# Minibinder swaps on the terminase large subunit

The binder covered an exposed β-strand edge of its target, the terminase large subunit, together with the helices and loops on either side. In the starting model, the third strand of the 71-residue minibinder paired with that edge, while its second strand and second helix reached the flanking surfaces.

Target sequence: MSFSSARNSGRDIAAGFSPPRRMPISEAVRKFMRVPKGAGNSVPWDPELTPYIIEPMNCLSSREYDAVIFVGPARTGKTIGLIDGWIVYTIVCDPSDMLVVQMTEDKAREHSKKRLDRTFRSSAAVKKRMSPRRNDNNVHDKTFRDGSFLKIGWPSVNIMSSSDYRFVALTDYDRFPENIDSEGDGFSLASKRTTTFMSAGMTLVESSPGRDICDTK

Starting binder: MTLIEAIREFIEKIDDDDDDDIKDTEVSTKDYKFRIVNNGDFIVIYIRDRDPESAVIVVNYLIWRFKKRRR

All structures and outcomes described here came from computation, and none was measured in an experiment.

## Design 1: K33G, I45Q, R71K

In the starting binder, Lys33 on the second strand lay against target Tyr65. Ile45 on the third strand met target Ile69 through both backbone hydrogen bonding and packing, and the terminal Arg71 had no lasting partner.

The variant was predicted to bind far less avidly than the start and was dropped. It could not be placed reliably on the target. Glycine may have loosened its strand, or polar glutamine may have suited Ile69 poorly.

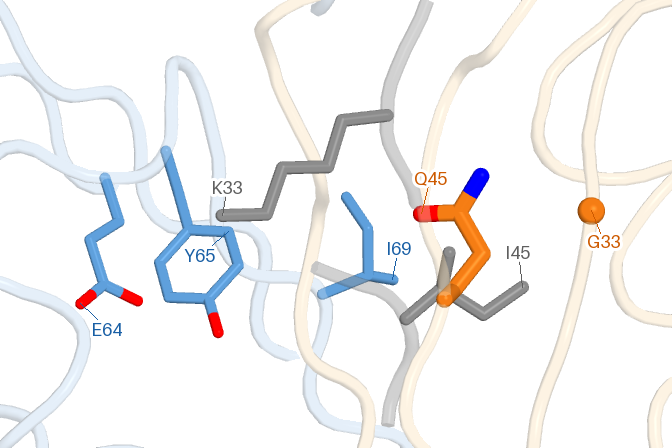
I45Q and K33G near target Glu64, Tyr65 and Ile69, with old side chains gray, new ones orange and target residues blue. In every panel, a dashed line is a polar contact in that particular model; the description keeps to bonds found in a majority of the models.

## Design 2: I22V, F42H, V44R

Binder Ile22 only grazed target Tyr52. Phe42, in the loop before the third strand, touched target Tyr52, Phe70 and Thr76, and Val44 on that strand also met Phe70.

In summary, the prediction was a large setback, and the start was kept. No trustworthy binding arrangement emerged, perhaps because an aromatic patch offered little to the more polar histidine and charged arginine.

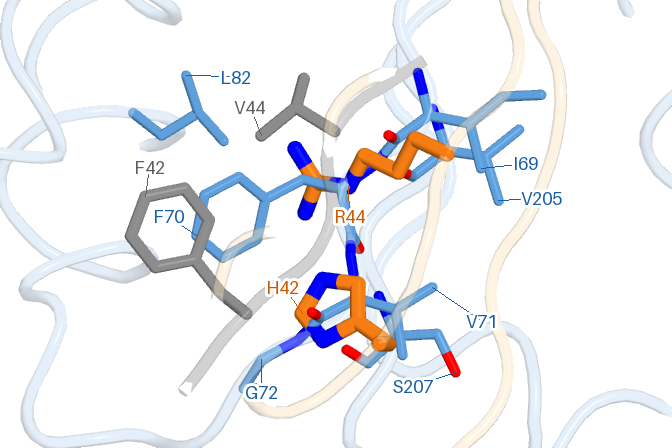
F42H and V44R, overlaid on the earlier pose, near target Ile69, Phe70 and Val71.

## Design 3: I47A

Ile47, on the binder's third strand, hydrogen-bonded backbone to backbone with target Asp66 and Ala67 and leaned against Ile69.

Predicted binding by I47A trailed that of the start, so the swap was discarded. Alanine kept the backbone bonds but no longer reached Ile69, and binder Phe66 lost target Ile213. A β-branched side chain may have helped hold the strand in shape.

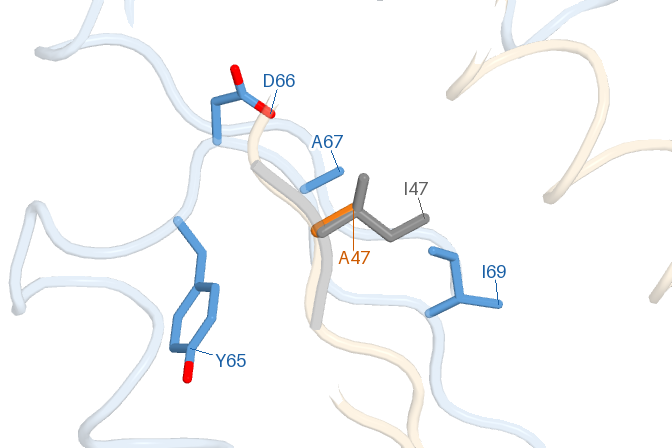
I47A beside target Asp66, Ala67 and Ile69.

## Design 4: V59I

Val59, on the binder's second helix, sat among target Ile69, Tyr173, Phe187 and Val205.

In the model, V59I seemed to bind about as strongly as the start, and it was not retained. Isoleucine touched the same residues, suggesting that this hydrophobic pocket accepted an extra carbon without rewarding it.

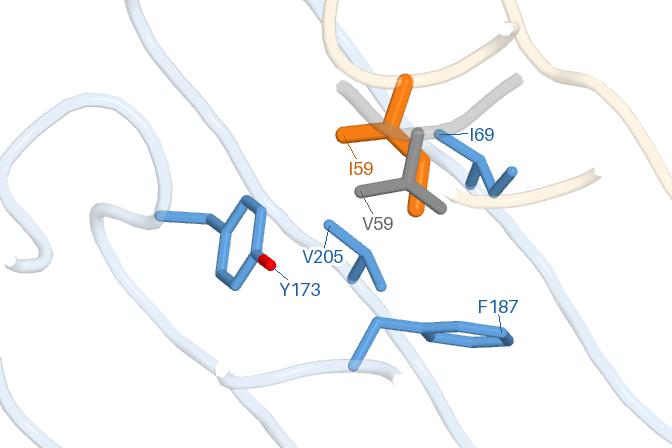
V59I among target Ile69, Tyr173, Phe187 and Val205.

## Design 5: F42M, Y46M, V56W

Binder Phe42 touched target Tyr52, Phe70 and Thr76. Tyr46 on the third strand covered target Pro56, Cys59, Tyr65 and Val68, and Val56 on the second helix met target Phe187 and Ser188.

With these swaps, computed affinity roughly matched that of the start, which stayed in place. Met42 gave up Thr76 and Met46 gave up Pro56, while Trp56 switched to target Asp185 and hydrogen-bonded to it. Flexible, nonpolar methionine may have stood in adequately for the rings, or gains and losses may have cancelled.

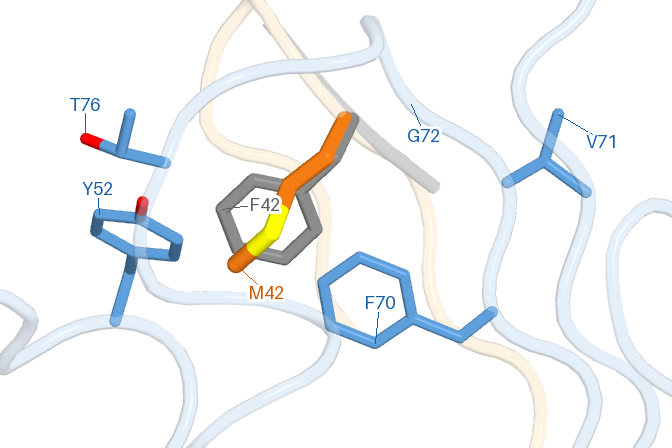
F42M near target Tyr52, Phe70 and Thr76.

## Design 6: Y46W, D49N

Binder Tyr46 rested on target Pro56, Cys59, Tyr65 and Val68. In the following loop, the backbone of Asp49 hydrogen-bonded to target Asp66.

For this variant, predicted affinity declined, and neither swap was kept. Trp46 retained the tyrosine's partners, but Asn49 only brushed Asp66. The lost bond or the bulkier ring could have been responsible.

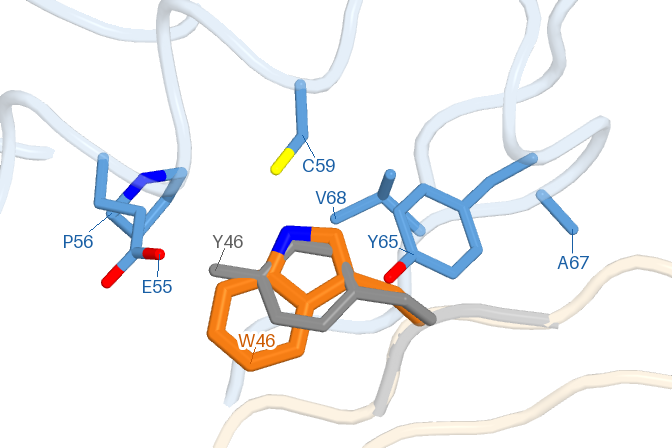
Y46W against target Pro56, Cys59, Tyr65 and Val68.

## Design 7: D20E, V56I

Binder Asp20 lay in a loop without steady target contact, while Val56 touched target Phe187 and Ser188.

The variant was expected to bind about as avidly as the start and was set aside. Glu20 found no partner and Ile56 kept the same neighbors, consistent with two conservative changes.

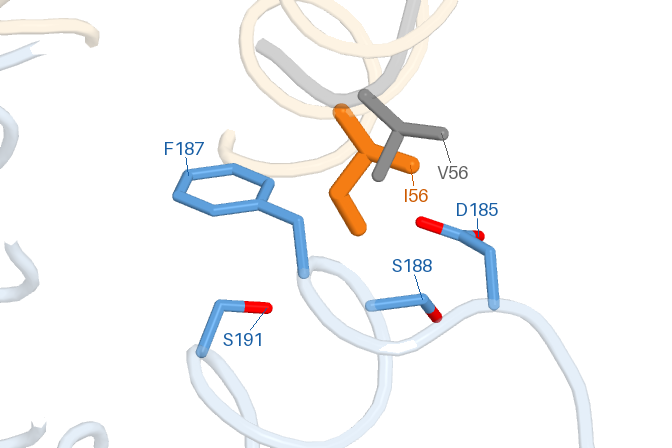
V56I near target Phe187 and Ser188.

## Design 8: I45A, R70F

Binder Ile45 paired with the backbone of target Ile69 and also pressed against that residue. Arg70, at the end of the second helix, had no persistent contact.

The predicted result was an improvement, making this the best design so far. Ala45 preserved both interactions with Ile69, and Phe70 settled on target Pro73. Along the same helix, Ile63 gained target Ser207 and Lys67 gained target Pro209. Aromatic rings pack well against proline, so Phe70 may have anchored the helix end, although the smaller Ala45 could also have eased the fit.

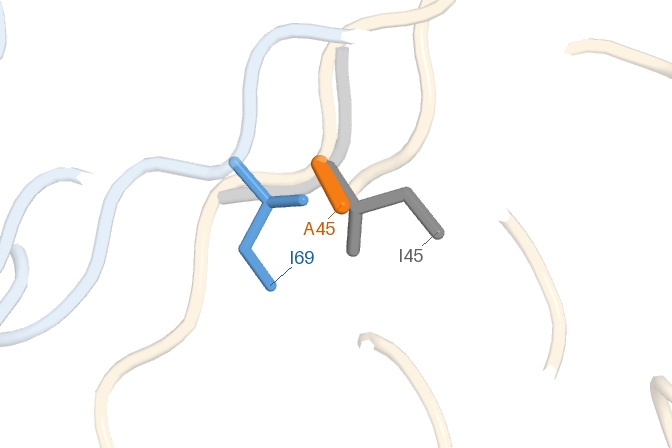
I45A opposite target Ile69.

## Design 9: Y46F, I63V

Binder Tyr46 still covered target Pro56, Cys59, Tyr65 and Val68, and Ile63 on the second helix touched target Tyr173, Asp174 and Ser207.

Modelled binding resembled that of the best design so far, and the swaps were not adopted. Both new residues kept those partners, suggesting that neither the hydroxyl nor isoleucine's extra carbon was essential here.

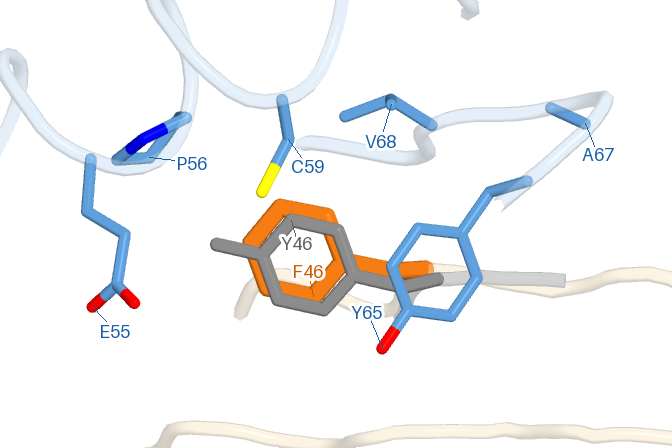
Y46F against target Pro56, Cys59, Tyr65 and Val68.

## Design 10: A55I

Ala55, early in the binder's second helix, touched target Phe187.

By the prediction, A55I seemed to bind more strongly than the best design so far, and it joined I45A and R70F. Ile55 still met Phe187, while contacts shifted elsewhere: binder Ile47 gained target Ile69, for example, and binder Phe66 lost target Val71. The larger hydrophobic side chain probably covered the Phe187 ring more fully.

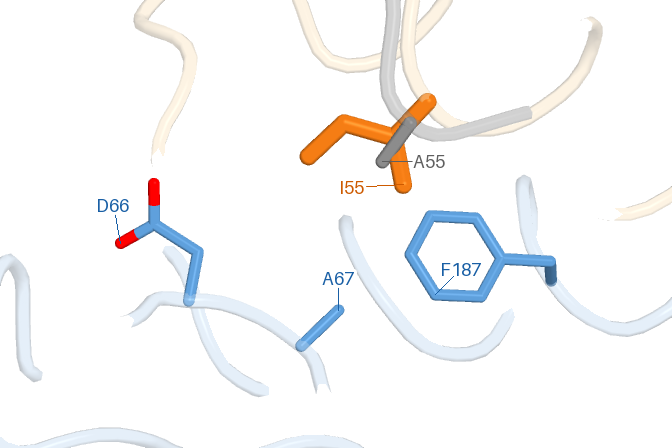
A55I near target Asp66, Ala67 and Phe187.

## Design 11: R35H, E53S

Arg35, on the binder's second strand, formed a salt bridge with target Glu55. Glu53 on the second helix hardly reached target Ser188.

With these swaps, computed affinity decreased sharply relative to the best design so far, and both were rejected. The variant had no dependable pose. Histidine, shorter and mostly uncharged, probably could not sustain the salt bridge, though E53S may have contributed.

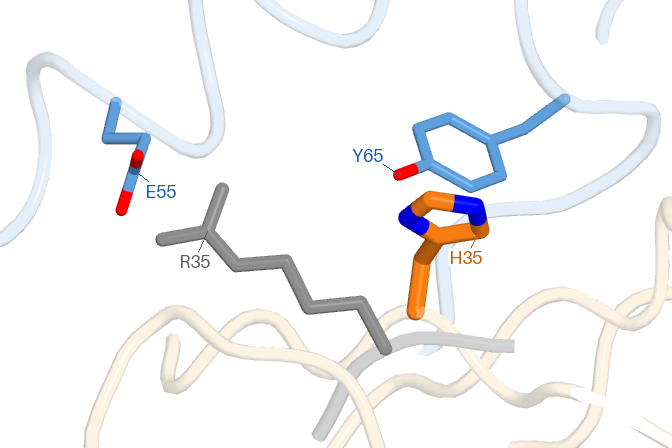
R35H, overlaid on the earlier pose, near target Glu55 and Tyr65.

## Design 12: V44I, I47A, F66W

Binder Val44 touched target Pro56 and Phe70, and Ile47 paired with target Asp66 and Ala67 while contacting Ile69. Phe66 on the second helix shared a backbone hydrogen bond with target Gly210.

For this variant, predicted affinity declined steeply, leaving the best design so far unchanged. Ile44 kept its partners and Ala47 lost Ile69. Trp66 spread over target Val71, Gly72, Pro73 and Pro209, hydrogen-bonding to the Pro209 backbone. Elsewhere, binder Asp41 lost a salt bridge with target Arg75. I47A had already been unfavorable alone, and the bulky tryptophan may have displaced the binder despite its added contacts.

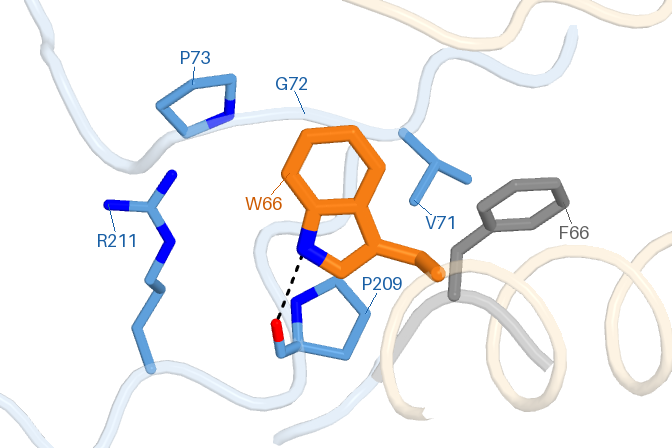
F66W near target Val71, Gly72, Pro73 and Pro209.

## Design 13: F42I, V44I, V56S

Binder Phe42 contacted target Tyr52, Phe70 and Thr76. Val44 met target Pro56 and Phe70, and Val56 lay against target Phe187 and Ser188.

The variant was predicted to bind more avidly than the best design so far, and all three swaps were carried forward. Ile42 held Tyr52 and Phe70, Ile44 kept the valine's partners, and Ser56 stayed on Phe187 while hydrogen-bonding to Ser188. Binder Tyr46 also gained a hydrogen bond to target Glu55. The polar bonds or a closer fit around Phe70 might explain the gain, but no single swap could be credited.

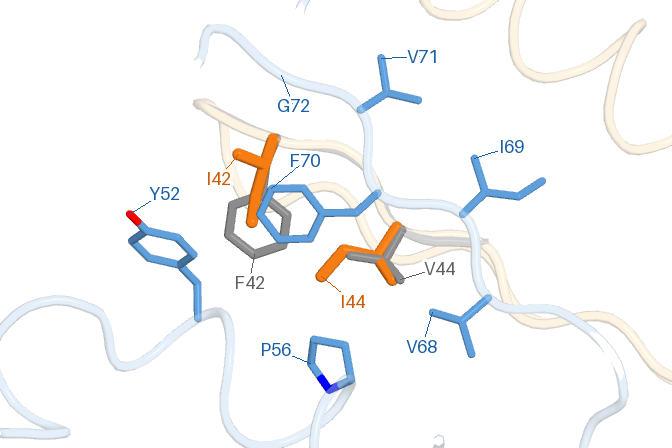
F42I and V44I near target Tyr52, Pro56 and Phe70.

## Design 14: I47A

In the best design so far, binder Ile47 retained its backbone bonds to target Asp66 and Ala67 but no longer rested on Ile69.

The prediction amounted to a setback, and isoleucine stayed. Ala47 made the same bonds, so its own contacts did not explain the result. Nearby, binder Asp49 lost its bond to Asp66, which would fit a less settled strand end.

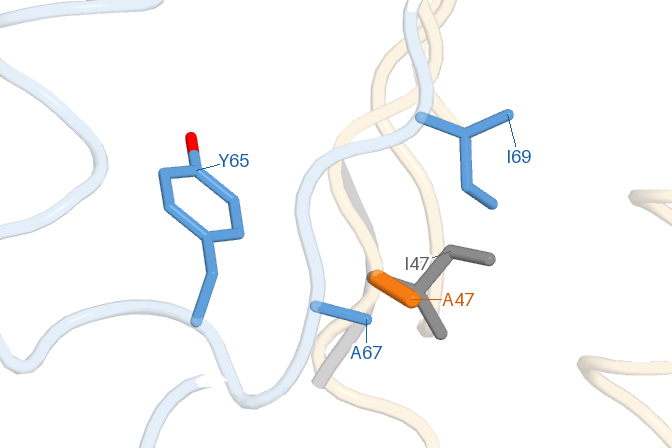
I47A beside target Tyr65, Ala67 and Ile69.

## Design 15: A6S

Ala6, in the binder's first helix, had no regular contact with the target.

Computed binding by A6S resembled that of the best design so far, and the swap was left out. Ser6 likewise stayed clear of the target, which probably accounted for the neutral result.

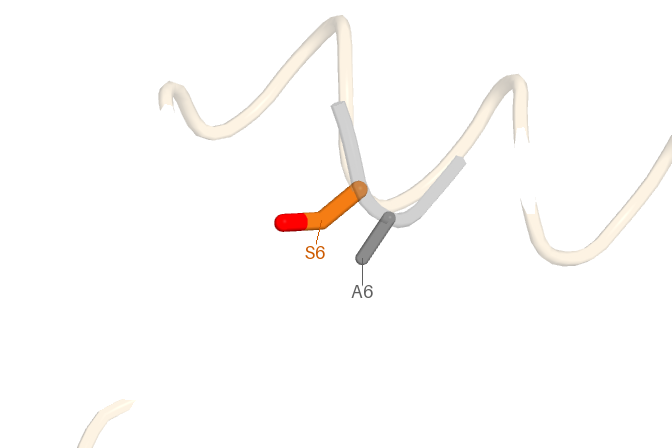
A6S, with the old binder overlaid on the new pose and no target residue near enough to draw.

## Final design: F42I, V44I, I45A, A55I, V56S, R70F

Design 13 was the best overall. It was predicted to bind far better than the start, with a confidently modelled interface.

Final binder: MTLIEAIREFIEKIDDDDDDDIKDTEVSTKDYKFRIVNNGDIIIAYIRDRDPESISIVVNYLIWRFKKRFR

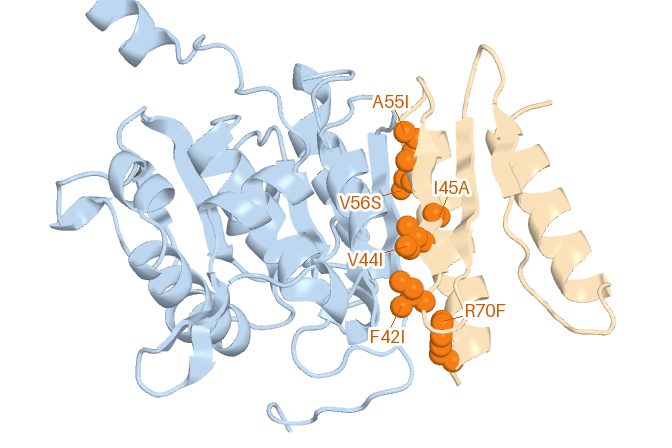
The final complex, with the target pale blue, the binder pale orange and side chains that differ from the start as orange spheres.

## What this target wants from a binder

The predictions favored a strand whose backbone, at binder positions 43, 45 and 47, paired with target Val71, Ile69, Ala67 and Asp66. Alanine sufficed at 45, whereas 47 did better with isoleucine. Nonpolar side chains at 42 and 44 suited target Tyr52, Pro56 and Phe70, tyrosine or phenylalanine served at 46, and binder Arg35 supplied a positive charge opposite target Glu55.

On the binder's helix, they favored isoleucine over alanine at 55, against target Phe187, and accepted valine or isoleucine at 59 and 63. Position 56 tolerated varied side chains. The best design had a hydrogen-bonding serine there, plus phenylalanines at 66 and 70 over target Val71 and Pro73.

The clearest swap to avoid was alanine at 47. Polar or charged residues at 42, 44 and 45, glycine at 33, histidine at 35, asparagine at 49 and tryptophan at 46 or 66 also accompanied weaker predicted binding, though each was tried only alongside other swaps.